# Editing a minibinder against a DUF6504 domain-containing protein

The surface this binder covers has two main parts: the target's N-terminal segment with the strands beside it, and a stretch of loop and short helix further along the chain. It mixes aromatic side chains with several arginines. The target is a DUF6504 domain-containing protein from unclassified Bacillota, possibly just one domain of it, and the binder is a helical protein of 64 residues.

Target sequence: MPRFIGKPAEVECSAGSTTPTAFAWNDTEMQVVKIVAEWQDFGFGGAHPIARTWRTRRHRNYYRILCSDGHTYEIYLDRGSGRREWHVYRQVD

Starting binder: GFSVDEFIRDVKKELKEFGIDPDFARKVFKEFKKEFGDDVSVNTAADFVRVYFGEKFFYEVFIN

Co-folded model of the target and the binder:
């Protein structure tokens, strides 16, 4: 069963890229064993969710990653503000 | 500013219209409040809803 995490993350990337090699949140550290999928998607970027007539989207680059603990996690890079803000999204398994 | 209680109220209304069991929604949001309290961004709250109530609901209510 997936487990939501939703935490800011520190992410190490390959030189000159946004391809993750390691990441950490709170007291947890992970090494990337394999990136099993990569995709782009939207996150909610509005000031108040469900404001019926006004919505803002944030573009995210998602990575599904087999990690050093043997589990699969998803992390994303938020590209919406020009800042490189990473989050650990969920544990898939 | 962002109000967690207002967010939960509004999402529960949308979930009911979407056909989600109100008892399930109530249990999910009880756990949300326990985990995050009032110290959560709208970004994280929306992602929580996405994970627990599904992509279709999330896109119809938050994105499209």
């Amino acid at each position: 069963m997936p487990r939501f995490i939703g935490k800011p993350a520190e992410v190490e990337c390959s030189a000159g890229s946004t391809t993750p090699t390691a990441f950490a949140w709170n007291d947890t550290e992970m090494q990337v064993v394999k990136i099993v999928a990569e995709w782009q998607d939207f996150g909610f970027g509005g000031a108040h969710p469900i404001a019926r007539t006004w919505r803002t989207r944030r573009h995210r680059n998602y990575y599904r990653i087999l990690c050093s603990d043997g589990h699969t996690y998803e992390i994303y890079l938020d590209r919406g503000s020009g800042r490189r803000e990473w989050h650990v999204y969920r544990q898939v398994d | 500013g962002f109000s967690v209680d207002e967010f939960i109220r509004d999402v529960k209304k949308e979930l009911k219209e979407f056909g989600i069991d109100p008892d399930f929604a109530r249990k999910v949001f009880k756990e949300f409040k326990k985990e995050f309290g009032d110290d959560v961004s709208v970004n994280t709250a929306a992602d929580f809803v996405r994970v627990y109530f599904g992509e279709k609901f999330f896109y119809e209510v938050f994105i499209n």

All structures and outcomes here are computed, and none is measured. Each design is made from the baseline, the best design up to that point, and compared with it. Edits are always to the binder.

## Design 1: p.Lys27Phe + p.Val51Glu

What p.Lys27Phe + p.Val51Glu does to predicted binding is weaken it. Lys27, in the binder's second helix, has no steady contact with the target, whereas Val51, in the third, rests against the target's Phe4 and Tyr89. The variant has no reliable pose. A carboxylate against two aromatic rings is the likelier problem, though neither edit is tested alone. The starting binder remains the baseline.

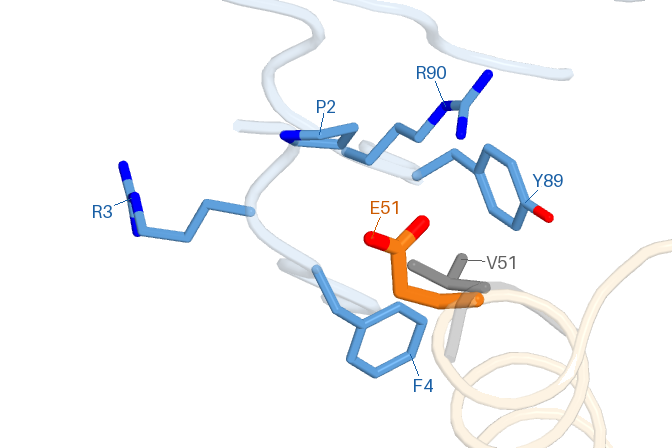
The p.Val51Glu variant laid onto the earlier pose near target Phe4 and Tyr89, with the old side chain gray, the new one orange and target residues blue. The close-ups each come from a single predicted structure, whose polar contacts are dashed; the text counts only contacts that most of the models share.

## Design 2: p.Ala46Gln

Given p.Ala46Gln, the binder will likely bind the target better. Ala46, in helix 3, touches the target's Phe44. Glutamine instead lies against target Thr56 and hydrogen-bonds to it and to the backbone of Trp54. The binder's Val42 and Asn43 also meet Thr56, while its Phe58 and Phe62 leave target Phe44. The longer side chain seems to reach polar partners that a methyl group cannot. This becomes the baseline.

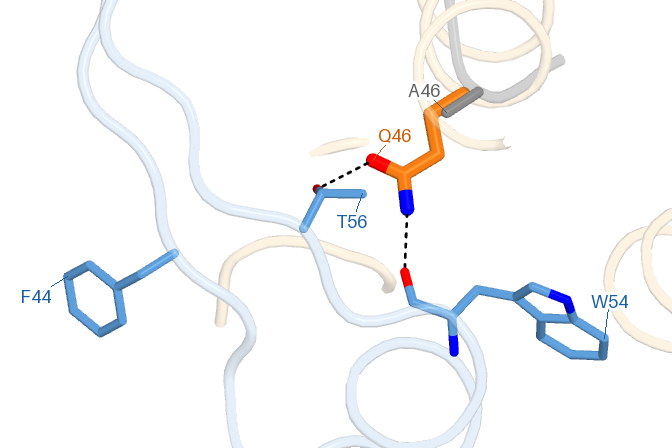
p.Ala46Gln with target Phe44, Trp54 and Thr56.

## Design 3: p.Asp47Glu + p.Val61Ile

If p.Asp47Glu + p.Val61Ile is introduced, the predicted verdict for binding is severe impairment. Asp47, in helix 3, forms salt bridges with the target's Arg58 and Arg60, hydrogen-bonds to Tyr76 and sits against Phe4 and Tyr89. The binder's Val61, in helix 4, touches target Ile50. Each edit adds just one carbon, yet no dependable pose emerges. Either could disturb a close fit, and both are dropped.

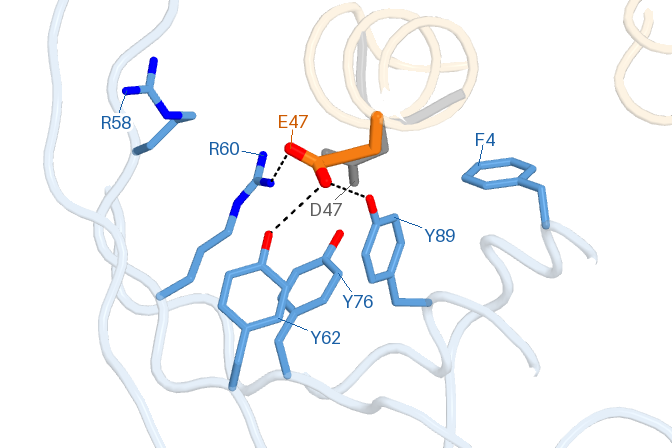
p.Asp47Glu among target Phe4, Arg58, Arg60, Tyr76 and Tyr89.

## Design 4: p.Glu6Pro + p.Lys12Met

In the mutant p.Glu6Pro + p.Lys12Met, predicted binding is enhanced. Both positions lie in helix 1. Proline touches the target's Trp54 as glutamate does, and neither lysine nor methionine at 12 has a steady target contact. The binder's Gln46 gains a hydrogen bond to target Arg58. Proline's nonpolar ring may suit the indole better, but the credit cannot be divided. Both edits join the baseline.

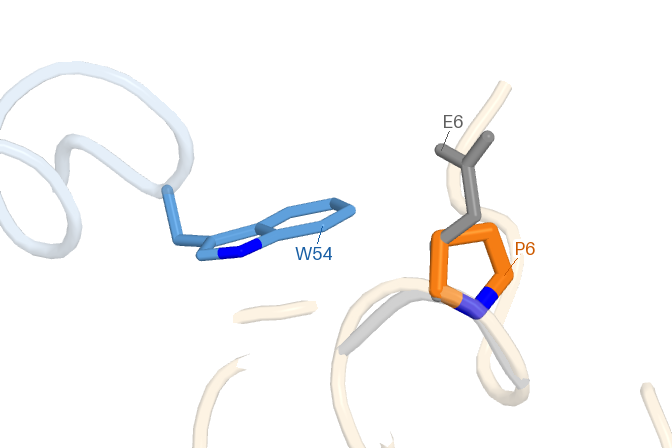
p.Glu6Pro beside target Trp54.

## Design 5: p.Phe24Tyr + p.Glu60Tyr

What p.Phe24Tyr + p.Glu60Tyr does to predicted binding is leave it about as it is. Position 24, in helix 2, has no steady target contact with either ring. In helix 4, Glu60 only grazes the target's His48, while tyrosine settles against it. The binder's Asp47, however, loses its hydrogen bond to target Tyr76, so gain and loss may cancel. The baseline is unchanged.

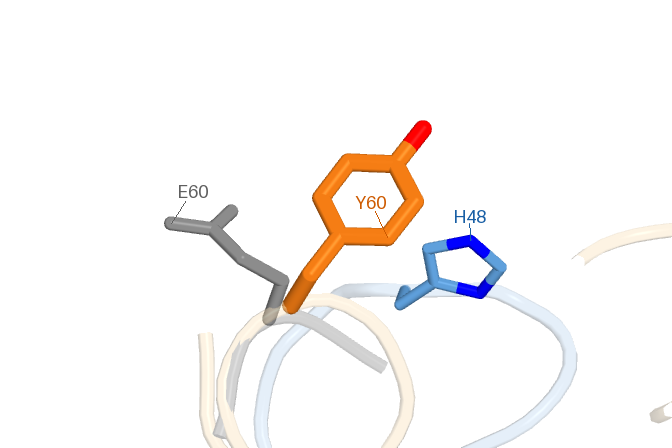
p.Glu60Tyr beside target His48.

## Design 6: p.Phe32Trp

If the binder is given p.Phe32Trp, it will likely bind the target far worse. Phe32, in helix 2, is one of several binder aromatics gathered around the target's Phe4. With tryptophan, the complex cannot be modelled convincingly. The larger indole presumably crowds that cluster or the binder's own core. Phenylalanine stays.

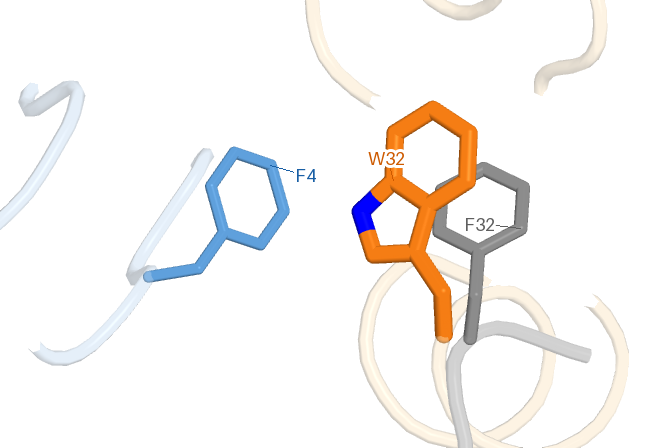
p.Phe32Trp next to target Phe4.

## Design 7: p.Phe7Val + p.Glu14Met

With p.Phe7Val + p.Glu14Met, the computed verdict is a large impairment of binding. In helix 1, Phe7 lies against the target's Trp54, and Glu14 hydrogen-bonds to target His48 while touching it and Ile50. Valine gives up an aromatic face and methionine a carboxylate, and the variant's placement becomes uncertain. Either loss could be responsible, and neither edit is kept.

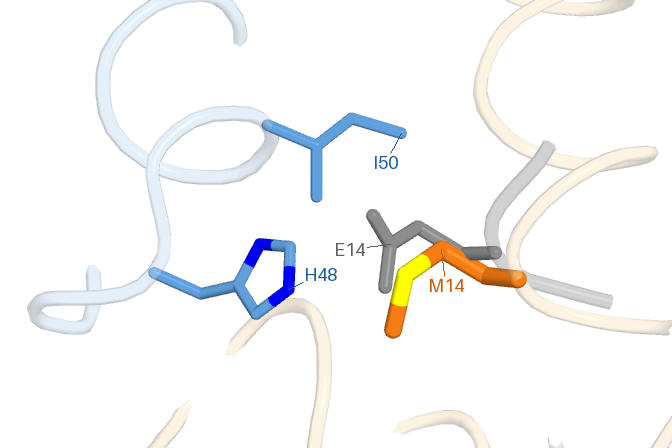
p.Glu14Met with target His48 and Ile50.

## Design 8: p.Glu35Asp + p.Tyr52Trp

The mutant p.Glu35Asp + p.Tyr52Trp has sharply diminished predicted binding. Glu35, in helix 2, forms a salt bridge with the target's Lys7, which the shorter aspartate hardly reaches. Tyr52, in helix 3, touches target Phe4 and hydrogen-bonds to its backbone, while tryptophan holds no steady contact. The binder's Asn43 finds new hydrogen bonds to target Arg60 and Asp78, but its Gln46 loses the one to Thr56. The baseline stands.

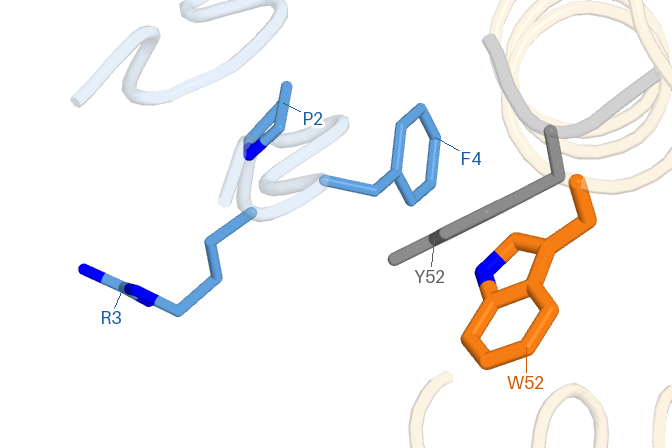
p.Tyr52Trp near target Pro2, Arg3 and Phe4.

## Design 9: p.Val28Lys + p.Glu60Tyr

The expected effect of p.Val28Lys + p.Glu60Tyr is to strengthen binding. Position 28, in helix 2, makes no steady target contact before or after. Tyr60 again turns a glancing contact with the target's His48 into proper packing, and the binder's Val61 gains a backbone hydrogen bond with target Ala51. Since the same tyrosine brings no net gain in design 5, either Lys28 helps indirectly or Tyr24 masks a benefit there. Both edits are carried forward.

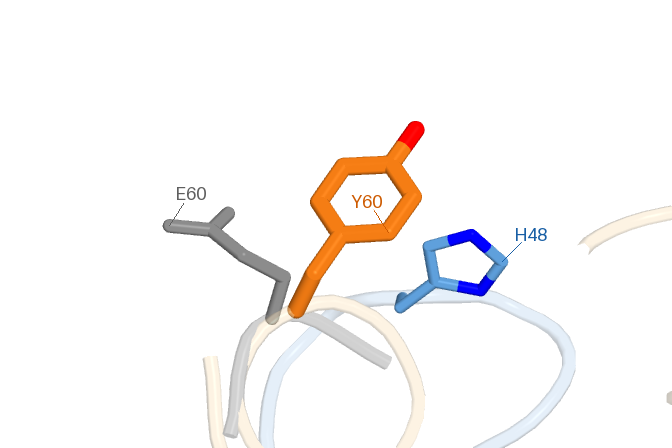
p.Glu60Tyr alongside target His48.

## Design 10: p.Val61Ile

A binder given p.Val61Ile alone will likely bind far worse. Val61 sits against the target's Ile50, with its backbone bonded to that of target Ala51. Isoleucine leaves no trustworthy pose, suggesting that even one extra carbon is hard to accommodate. This edit could therefore explain design 3, leaving the effect of p.Asp47Glu unknown. Valine is retained.

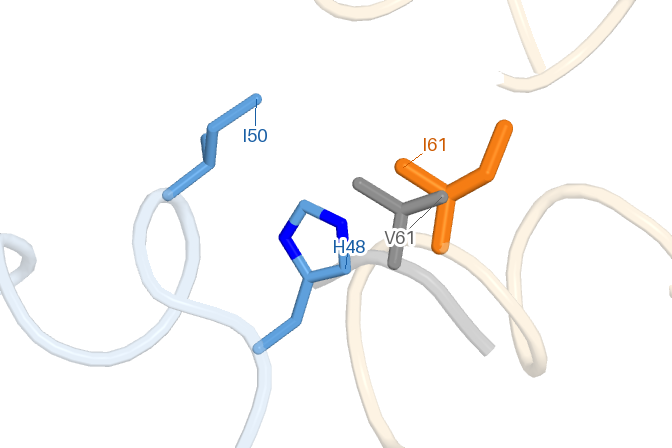
p.Val61Ile near target His48 and Ile50.

## Design 11: p.Asp47Phe

If p.Asp47Phe is introduced, the predicted verdict is major impairment. The target's Phe4 and Tyr89 might seem to invite another ring, but phenylalanine cannot replace the aspartate's salt bridges to target Arg58 and Arg60 or its hydrogen bond to Tyr76. No credible pose results, probably because a bulky nonpolar group now faces those polar partners. Asp47 stays.

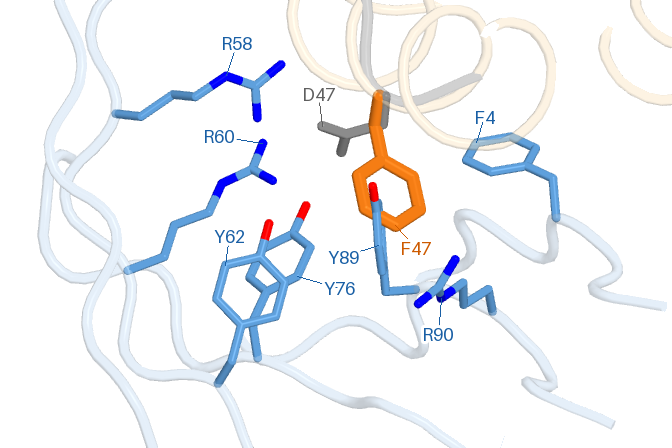
The p.Asp47Phe variant laid onto the earlier pose, among target Phe4, Arg58, Arg60, Tyr76 and Tyr89.

## Design 12: p.Tyr52Trp

In the single mutant p.Tyr52Trp, modelled binding is greatly diminished. Tyrosine's packing and hydrogen bond at the target's Phe4 give way to faint contacts with Met1, Pro2 and Phe4. The indole apparently cannot reproduce the placement of the phenol ring and its hydroxyl. This could account for design 8 without any contribution from p.Glu35Asp. The edit is discarded.

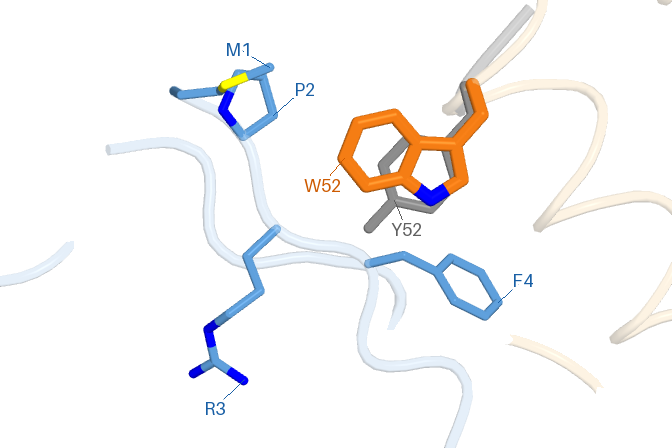
p.Tyr52Trp with target Met1, Pro2, Arg3 and Phe4.

## Design 13: p.Asp10Ile

What p.Asp10Ile does to predicted binding is leave it essentially as is. Asp10, in helix 1, touches the target's Ile50 and hydrogen-bonds to Trp54, while isoleucine makes nonpolar contact with both. A few contacts elsewhere lapse, including binder Pro6 against target Trp54. Extra packing seems to compensate for the losses and no more, so the baseline keeps aspartate.

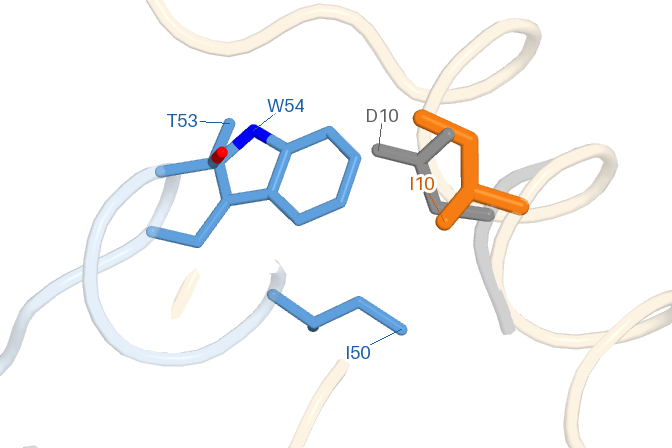
p.Asp10Ile with target Ile50, Thr53 and Trp54.

## Design 14: p.Phe62Tyr + p.Ile63Phe

Given p.Phe62Tyr + p.Ile63Phe, the binder will likely bind much worse. Phe62, in helix 4, lies against the target's Ile50 and Trp54, and both it and Ile63, in the tail, form backbone hydrogen bonds with target Gly46. Tyr62 still bonds to the Gly46 backbone but loses the packing, and Phe63 merely brushes target Phe44. Helix 1 loses contacts too. Added bulk may dislodge this end of the binder, though the edits are not separated. Neither is kept.

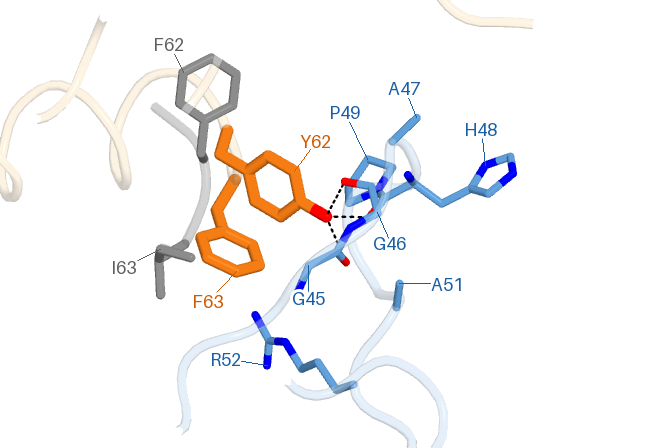
p.Phe62Tyr + p.Ile63Phe, with the old binder laid onto the new pose, along target Gly45 to Arg52.

## Design 15: p.Val61Phe

For p.Val61Phe, the predicted verdict on binding is impairment. Phenylalanine keeps neither valine's contact with the target's Ile50 nor its backbone bond to Ala51. The binder's Phe62 also leaves target Ile50, and its Glu14 loses the hydrogen bond to target His48. Both larger residues tried here suggest limited room, although the contacts do not explain why isoleucine costs more. Val61 remains.

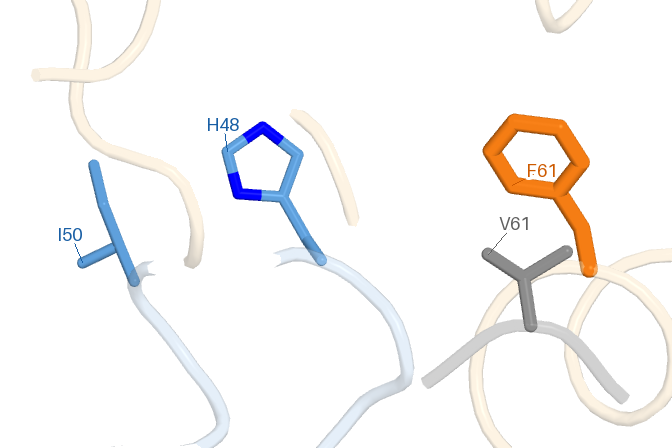
p.Val61Phe near target His48 and Ile50.

## Design 16: p.Ile63Ser

The mutant p.Ile63Ser shows enhanced binding in the prediction. Ile63 contributes only a backbone hydrogen bond, to the target's Gly46. Serine instead bonds to target Arg58 and the backbone of Phe44, and the binder's Asn64 also pairs with that backbone. Target Arg58 gives up its hydrogen bond to binder Gln46 and its salt bridge to Asp47. A small polar residue seems to let the tail lie more favorably along the target. This is the new baseline.

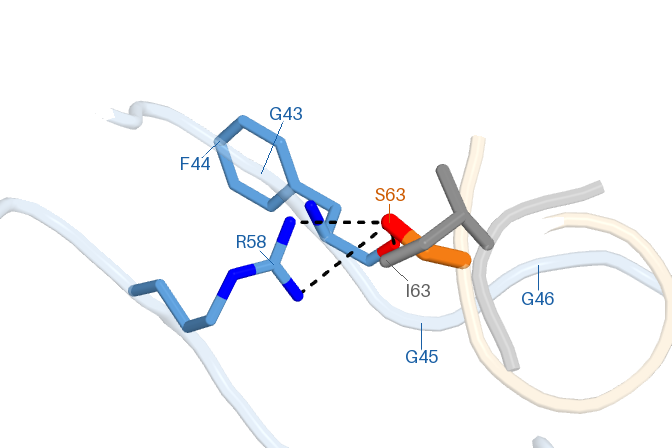
p.Ile63Ser with target Phe44, Gly46 and Arg58.

## Design 17: p.Phe48Ile

What p.Phe48Ile does to predicted binding is weaken it greatly. Position 48, in helix 3, touches the target's Phe4 with either side chain. However, the binder's Phe32 loses its contact with that ring, and Asn64 its backbone bond to target Phe44. A smaller, branched residue probably supports the aromatic cluster less well, even though its own contact survives. Phe48 is kept.

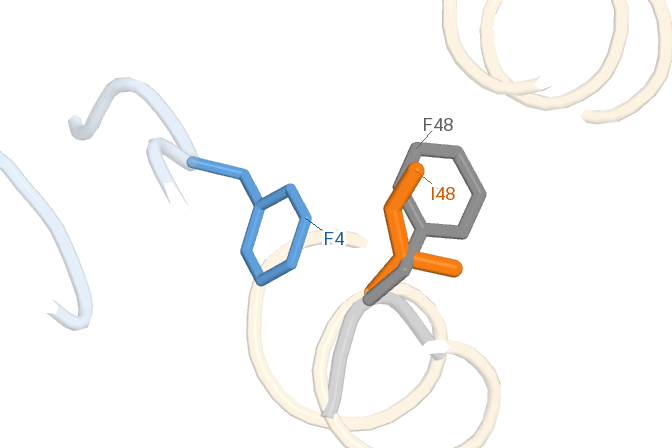
p.Phe48Ile against target Phe4.

## Design 18: p.Glu14Gly

If the binder is given p.Glu14Gly, it will likely bind far worse. Glutamate's hydrogen bond to the target's His48 and its packing against His48 and Ile50 shrink to a faint touch on Ile50. The binder's Glu17 picks up a hydrogen bond to target His48, evidently without making up the loss. Glycine may also loosen helix 1. The baseline is unchanged.

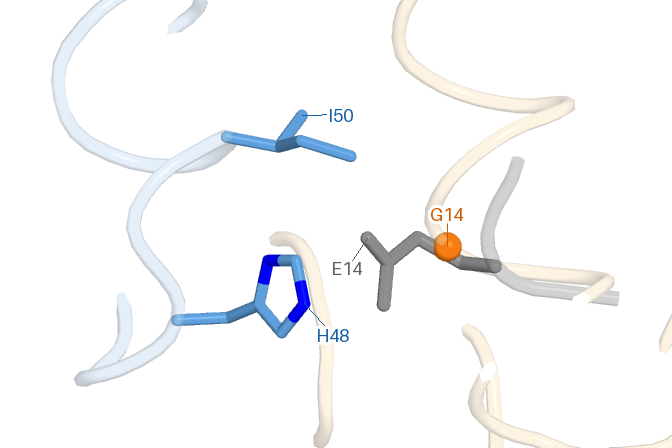
p.Glu14Gly with target His48 and Ile50.

## What this target wants from a binder

The best binder is design 16, carrying p.Glu6Pro + p.Lys12Met + p.Val28Lys + p.Ala46Gln + p.Glu60Tyr + p.Ile63Ser. Its interface is modelled with confidence, and its predicted binding is far better than the starting binder's.

Final binder: GFSVDPFIRDVMKELKEFGIDPDFARKKFKEFKKEFGDDVSVNTAQDFVRVYFGEKFFYYVFSN

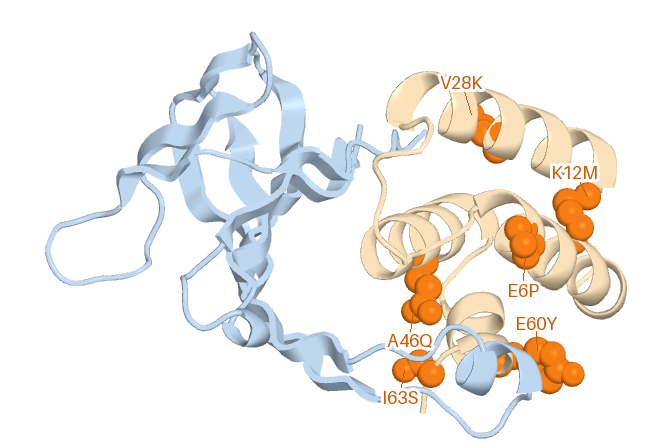
The whole final complex, with the target pale blue, the binder pale orange and the side chains that differ from the start as orange spheres.

Around the target's Phe4, the predictions favor closely fitted aromatics: phenylalanine at binder positions 32 and 48, and tyrosine at 52, where it also bonds to the target backbone. Nonpolar Val51 sits beside them, and Asp47 supplies a carboxylate for target Arg60 and Tyr76.

Around the target's His48, Ile50 and Trp54, they favor compact Val61 and hydrogen-bonding Glu14 on the binder. Pro6, Phe7, Tyr60 and Phe62 add packing, though none is tested alone, and position 10 accepts either aspartate or isoleucine. The clearest single gains come from neutral polar side chains on the binder: Gln46 reaching target Thr56 and the Trp54 backbone, and Ser63 reaching target Arg58 and the Phe44 backbone.

The predictions argue against tryptophan at binder positions 32 or 52, larger residues at 61, phenylalanine at 47, isoleucine at 48 and glycine at 14. Overall, they favor preserving the fit of the nonpolar contacts and adding hydrogen bonds where polar target groups lie within reach.